# Varying a minibinder against the repressor ArsR

The target was the DNA-binding transcriptional repressor ArsR from Methanosarcinaceae.

Target sequence: MKIPEKLSKDIEVIGGIDKIIKKLPDENRMVRQSQIYDALSSPLRLKILNLLSIQPLCACVIQKITKTSPSKLSYHLSVLTENNLIEGNKEATWITYNLTELGQQYVLKKL

Starting binder sequence: PPSAVDFAELDRLMERYSPREVLRLLGYDPREVDRLSDAELDRLMVEVARRAREAAERRARRAA

In silico complex, binder last:
Amino acid sequence: MKIPEKLSKDIEVIGGIDKIIKKLPDENRMVRQSQIYDALSSPLRLKILNLLSIQPLCACVIQKITKTSPSKLSYHLSVLTENNLIEGNKEATWITYNLTELGQQYVLKKL
Amino acid sequence: PPSAVDFAELDRLMERYSPREVLRLLGYDPREVDRLSDAELDRLMVEVARRAREAAERRARRAA
């Protein structure tokens, strides 16, 4: 395939196309990142993350604040949990959710 | 159970419809959906989300 001569020379300087390929993150990391962005593409899930950045909460309190039905909340919490953005801790009859270290990275910053 | 749904489509349906309506739209038998207890409904919605996420993961790996 013919490409601009300047680009071809620049690629050679850095060690060729194979060197470019070796500098990419591994495929599993890129797939995992893609799934995190899917989890973050919901205003409700972002609201849940921001609530948990203030205080760990049980599902009942999250439900009350977000006004989300139990089954819808279960769905959203499972998406966040399976992507390691939040974690649940069972304490007797309750599950208390908190942000993981990863989840903390995606909390909205004050402008 | 019906084939795994695209995650983005599942999210859009969950935004607009009740969980039982979503299950019916996904092809679950309406009579079976109507019989689900609240606890069973909760567990099924978690499983539907898991299957959608796994299908999305497989799609992303094929593109890679």

Nothing here was measured in a laboratory; all structures and binding effects are computed predictions.

## P19->F and R53->E

In the starting binder, the first incumbent, P19 in helix 2 lay against target S71 and K72. R53 in helix 4 touched target E82 and made a backbone hydrogen bond with Q35. Set against the incumbent, this variant was predicted to bind far worse. It had no reliable placement on the target. Glutamate may have been repelled by E82, or phenylalanine may have fitted poorly in the compact proline's place.

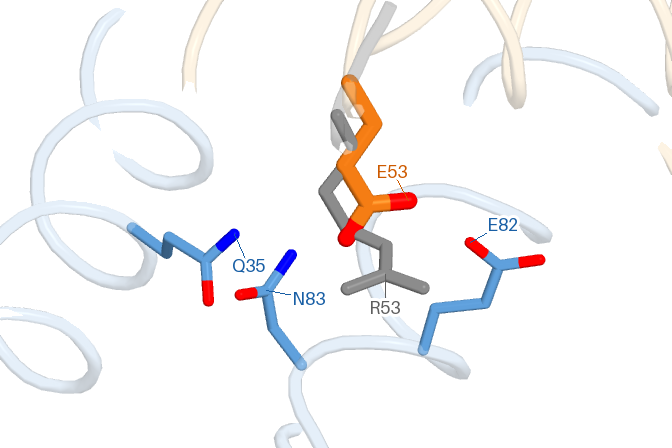
R53->E overlaid on the incumbent's pose near target Q35, E82 and N83, with the old side chain gray, the new one orange and target residues blue. In every panel, a dashed line is a polar contact in that particular model; the text goes by what most predictions agree on, which may be fewer bonds.

## P19->M and R53->W

The same binder positions, facing target S71 and K72 and target Q35 and E82, next received methionine and tryptophan. Introducing them sharply decreased predicted affinity. The binding geometry was again uncertain. Both variants had lost the proline, so its rigid ring may have mattered, although tryptophan's bulk was another possible cause.

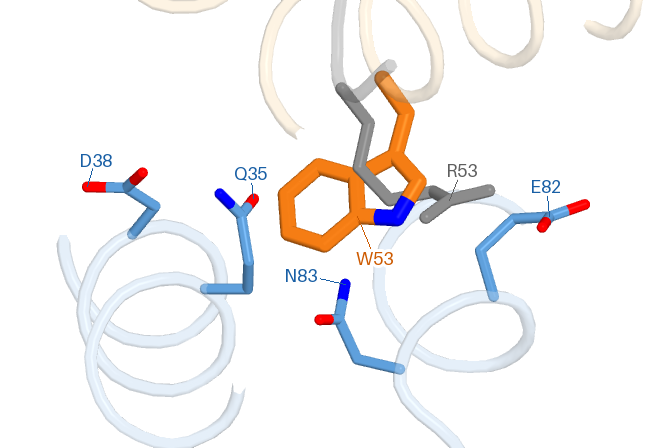
R53->W beside target Q35, D38, E82 and N83.

## M14->L and E57->R

Binder M14 in helix 1 rested on target K72 and Y75, with a backbone hydrogen bond to K72, while E57 in helix 4 grazed target V31 and Q35. Our model estimated that the changes left binding about the same, so neither was kept. Leucine, also hydrophobic, preserved methionine's contacts. Arginine settled against V31 and Q35, but binder R61 lost its hydrogen bond to target N28, perhaps offsetting any gain.

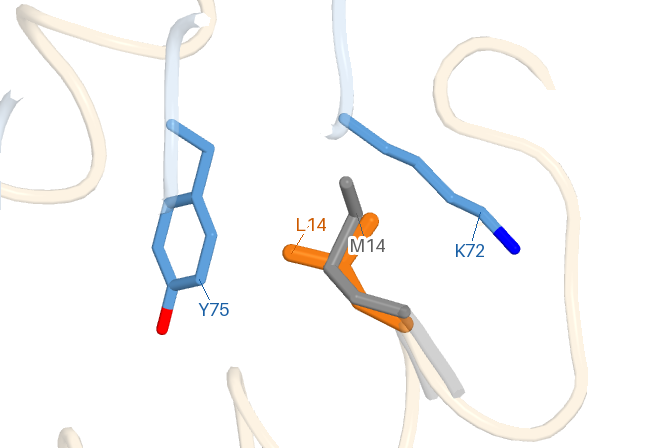
M14->L beside target K72 and Y75.

## D11->L and E57->R

Binder D11 in helix 1 formed a salt bridge with target R45 and a hydrogen bond with Y75; E57 lay at the edge of target V31 and Q35. Compared with the incumbent, this variant's predicted binding was far inferior. No dependable arrangement emerged. Since E57->R had been tolerated alongside M14->L, suspicion fell on D11->L, whose side chain could make neither of aspartate's polar bonds.

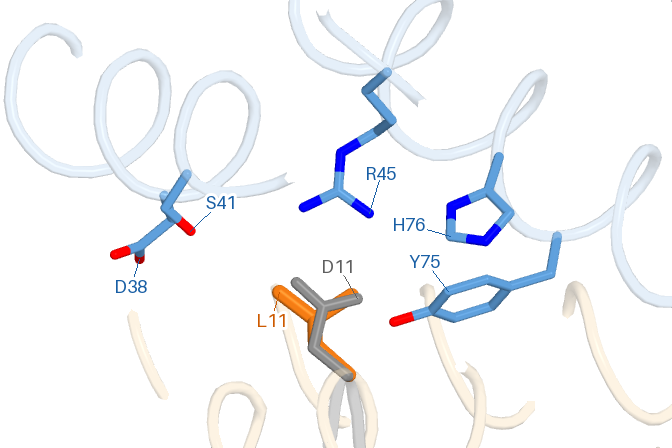
D11->L overlaid on the incumbent's pose near target R45, Y75 and H76.

## F7->Y and M14->E

In binder helix 1, F7 lay against target D38 and V79, and M14 against target K72 and Y75. Introducing tyrosine and glutamate greatly lowered modelled affinity. The variant could not be positioned with confidence. Both changes added polarity to nonpolar contacts, and burying a hydroxyl or a charge without a partner may have been costly.

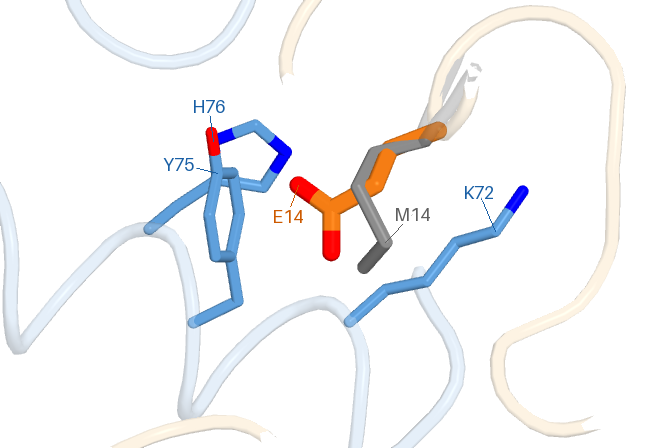
M14->E overlaid on the incumbent's pose near target K72, Y75 and H76.

## P19->A and L41->Y

Binder P19 and L41, the latter in helix 4, both touched target S71, with P19 also reaching K72. Our model estimated that replacing them greatly diminished binding. The complex was poorly defined. Even a small substitute for proline had now appeared in a much poorer variant, though tyrosine could equally have crowded S71.

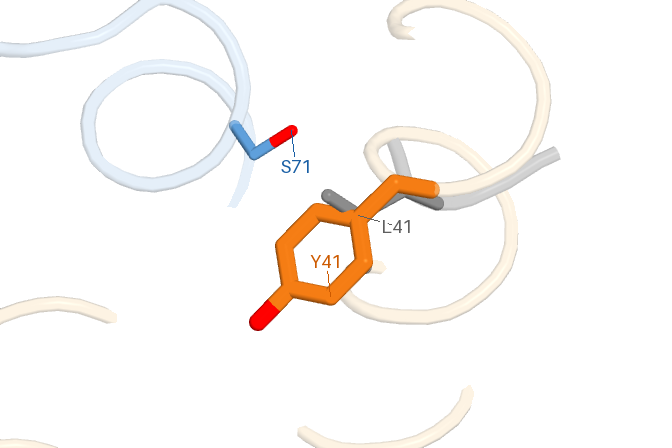
L41->Y overlaid on the incumbent's pose near target S71.

## L41->S and A60->V

In binder helix 4, L41 contacted target S71 and A60 contacted target V31. Against the incumbent, the variant was predicted to be far weaker. Its position on the target was unresolved. Serine gave up leucine's hydrophobic surface, and branched valine suits a helix less well than alanine; either could have been responsible.

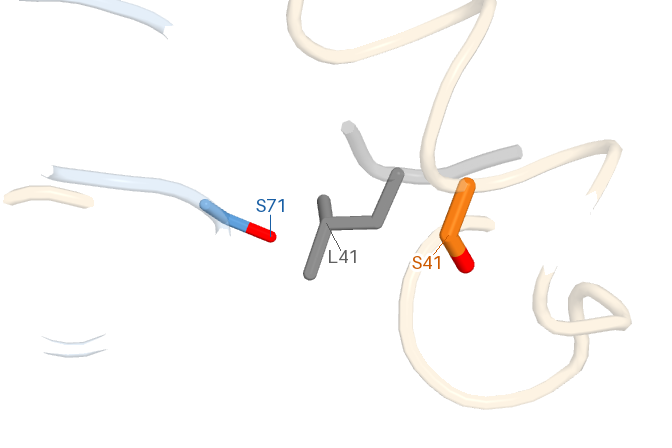
L41->S overlaid on the incumbent's pose near target S71.

## D38->E and V46->I

Also in helix 4, binder D38 only brushed target S71, while V46 sat against target S74 and S78. Lengthening each by one carbon left predicted affinity essentially unchanged, and the incumbent stayed. Glutamate remained marginal, and isoleucine met the same two serines. There seemed to be room for the extra carbon but nothing new for it to reach.

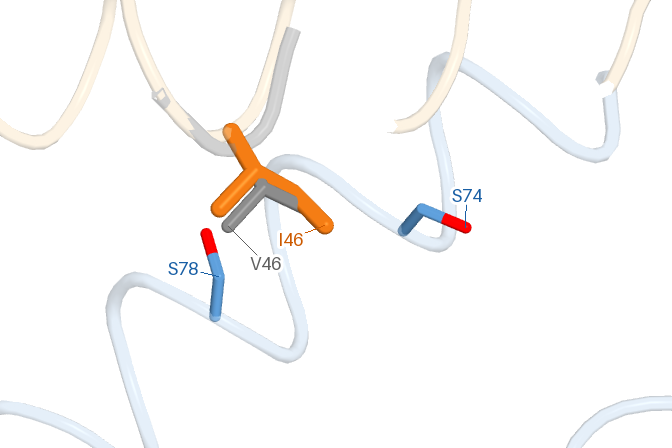
V46->I beside target S74 and S78.

## S18->R and D38->E

Binder S18, in a loop, made glancing contact with target K72, as binder D38 did with target S71. Our model estimated no appreciable change in binding, and the pair was dropped. Arginine still only skimmed K72, and glutamate had no lasting contact. Both positions were probably too peripheral for these changes to matter.

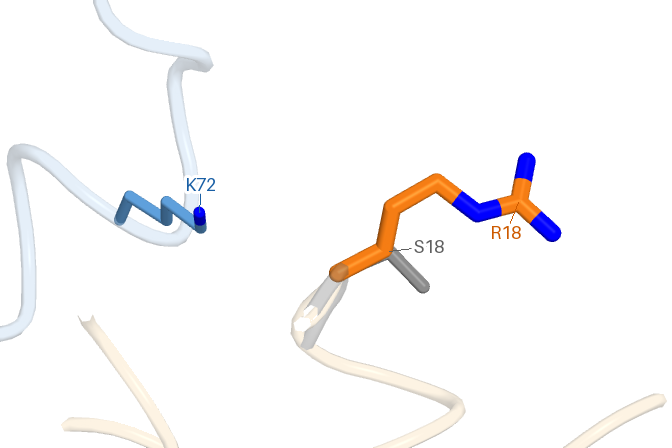
S18->R beside target K72.

## A4->D and E57->A

Binder A4, in the loop before helix 1, had no consistent target contact, and E57 grazed target V31 and Q35. Set against the incumbent, this variant showed superior predicted binding and replaced it. The contacts did not explain why: D4 stayed clear of the target, A57 remained marginal, and binder A60 lost touch with target V31. Aspartate can stabilize the start of a helix and alanine favors helices, so the benefit may have arisen within the binder.

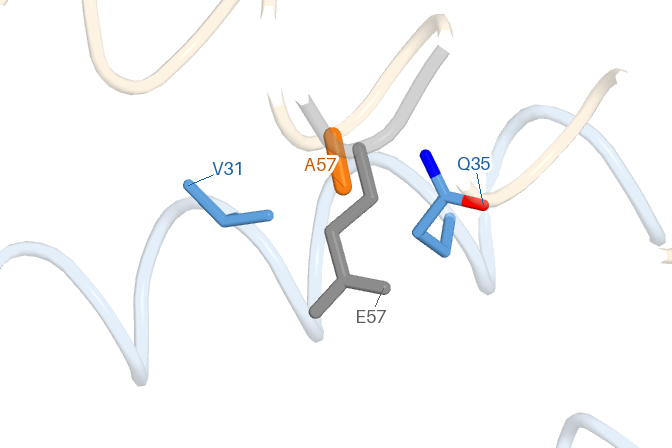
E57->A beside target V31 and Q35.

## A8->R and R53->I

Binder A8 in helix 1 had no regular partner on the target, while R53 now lay against target E82 and formed a salt bridge with it. Introducing both changes increased predicted affinity, making this variant the incumbent.

R8 reached target D38 and formed a salt bridge. I53 gave up arginine's charge pairing but nestled against target V79 and E82, with a backbone hydrogen bond to Q35. Elsewhere, binder M45 gained contacts with target S71 and Y75, and binder V46 a backbone hydrogen bond with target S78. Binder D42 lost one hydrogen bond to target S71 and its contact with S74. The new charge pair and the hydrophobic contact with V79 were both plausible contributors, but neither was tested alone.

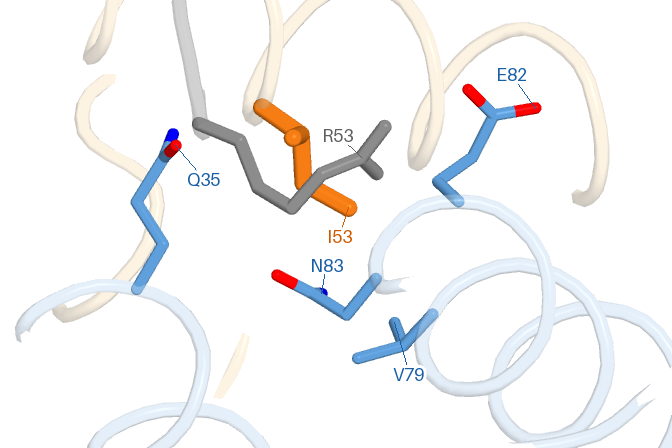
R53->I beside target Q35, V79, E82 and N83.

## L10->F and A56->I

Binder L10 in helix 1 leaned on target Y75, and A56 in helix 4 just reached target Q35. Our model estimated that enlarging both severely diminished binding. F10 still met Y75, I56 pressed against Q35, and binder E15 gained a hydrogen bond to target S42. However, binder R50 lost its salt bridge with target E82, and binder A64 its contact with target E27. The added bulk may have nudged helix 4 out of its preferred position.

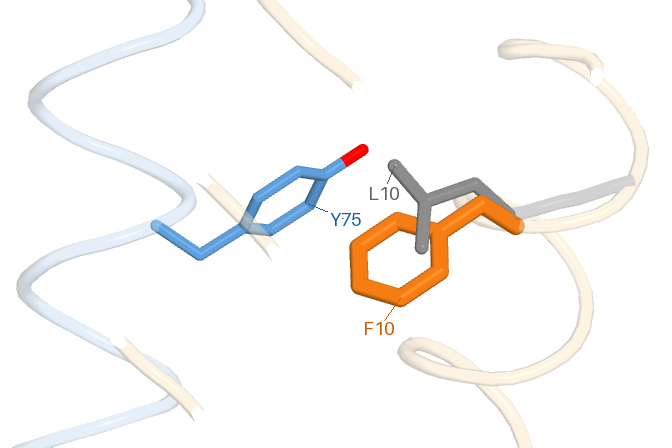
L10->F beside target Y75.

## F7->H and L41->W

Binder F7 covered target D38 and V79, and L41 adjoined target S71. Relative to the incumbent, this variant's computed binding was far inferior. It found no trustworthy placement. Histidine, like tyrosine earlier, made position 7 more polar, while tryptophan may have been too large beside S71.

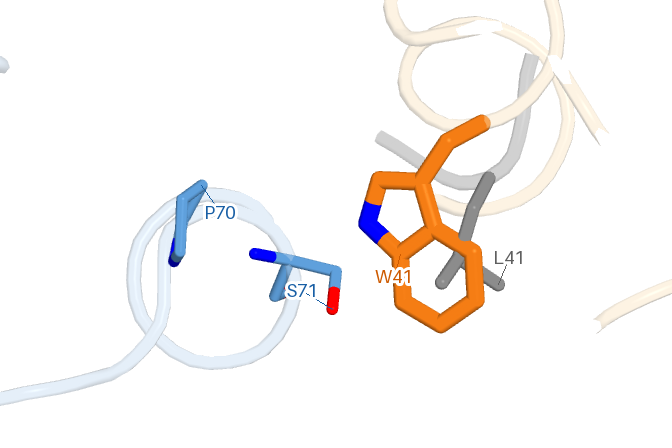
L41->W overlaid on the incumbent's pose near target P70 and S71.

## M14->R and L41->N

Binder M14 rested on target K72 and Y75, and L41 on target S71. Introducing these polar replacements strongly decreased predicted affinity. The binder adopted a different pose, with R14 grazing target S78 and N41 against target K72. Losing two hydrophobic side chains, and bringing a positive charge toward K72, may have disfavored the original arrangement.

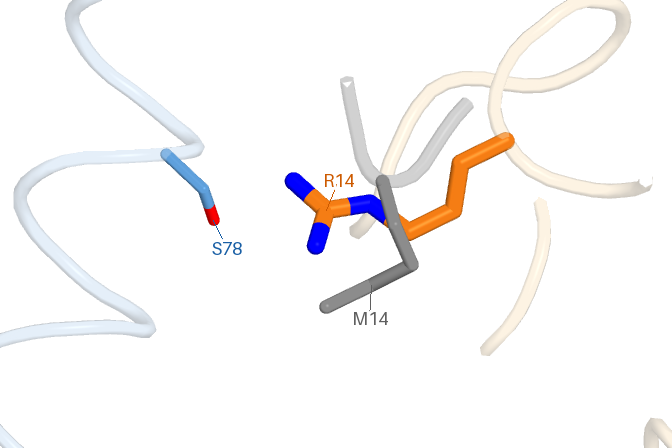
M14->R near target S78, with the old binder overlaid on the new pose.

## Y17->N and R61->H

Binder Y17, in a loop, made a backbone hydrogen bond with target K72, and R61 in helix 4 touched target N28. Our model estimated that binding stayed about level, so the incumbent remained. N17 kept the bond, which evidently did not need the aromatic ring. H61 had no persistent contact, and binder E54 came close to the like-charged target E82, apparently at little net cost.

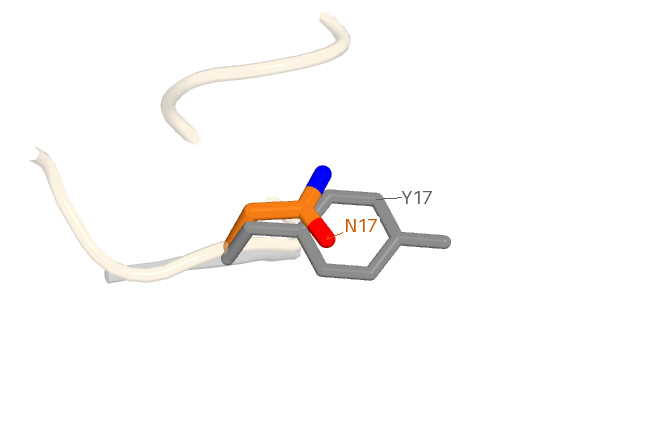
Y17->N, with no target residue near enough to be drawn.

## D11->N and A49->L

Binder D11 bonded with target R45 and Y75, and A49 in helix 4 sat against the same tyrosine. Set against the incumbent, the variant was predicted to bind far worse. No convincing complex was obtained. Asparagine kept aspartate's shape but lacked the charge for a salt bridge, and leucine may have crowded Y75.

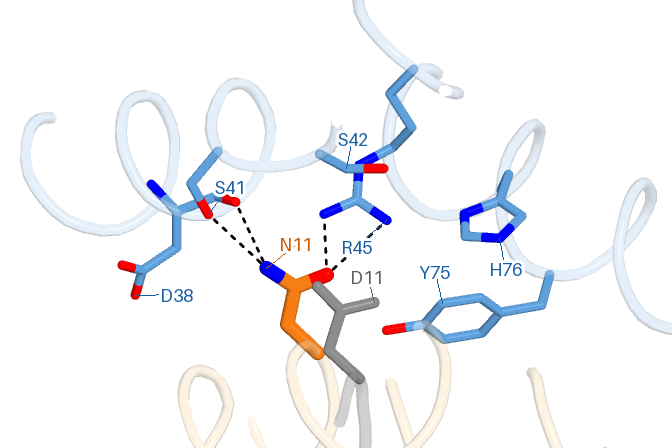
D11->N beside target S41, R45, Y75 and H76.

## The final design

The best design carried A4->D, A8->R, R53->I and E57->A. It was predicted to bind far better than the starting binder, with a confidently modelled interface.

Final binder sequence: PPSDVDFRELDRLMERYSPREVLRLLGYDPREVDRLSDAELDRLMVEVARRAIEAAARRARRAA

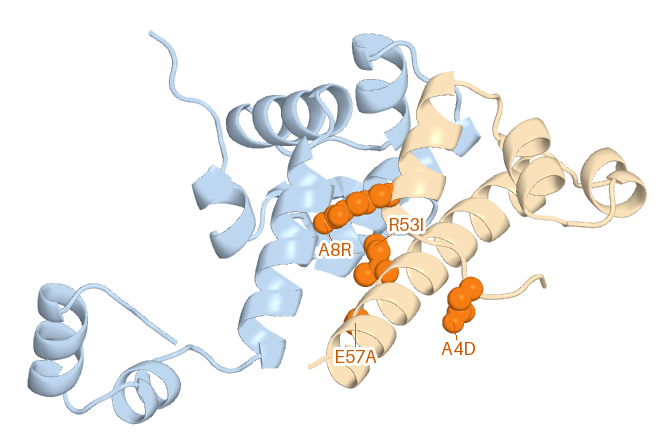
The final complex, with the target pale blue, the binder pale orange and the side chains that differ from the start as orange spheres.

## What the predictions favored

Every variant combined two changes, so preferences at single positions remained inferences. The predictions favored surrounding target Y75 with binder L10, M14, M45 and a small A49, with leucine also acceptable at 14. Target V79 suited the nonpolar binder residues F7 and I53, and target S74 and S78 accepted valine or isoleucine at binder position 46. Near target S71, the favored arrangement kept binder P19, L41 and the hydrogen-bonding D42.

Three charge pairs accompanied this packing: binder D11 with target R45, binder R8 with target D38, and binder R50 with target E82. Binder D4 and A57 were favored together despite little target contact, while the changes at 17, 18, 38 and 61 made little apparent difference.

On the binder, the predictions argued against removing the charge at 11, replacing P19 or L41, putting polar side chains at 7 or 14, and adding bulk at 10, 49, 56 or 60.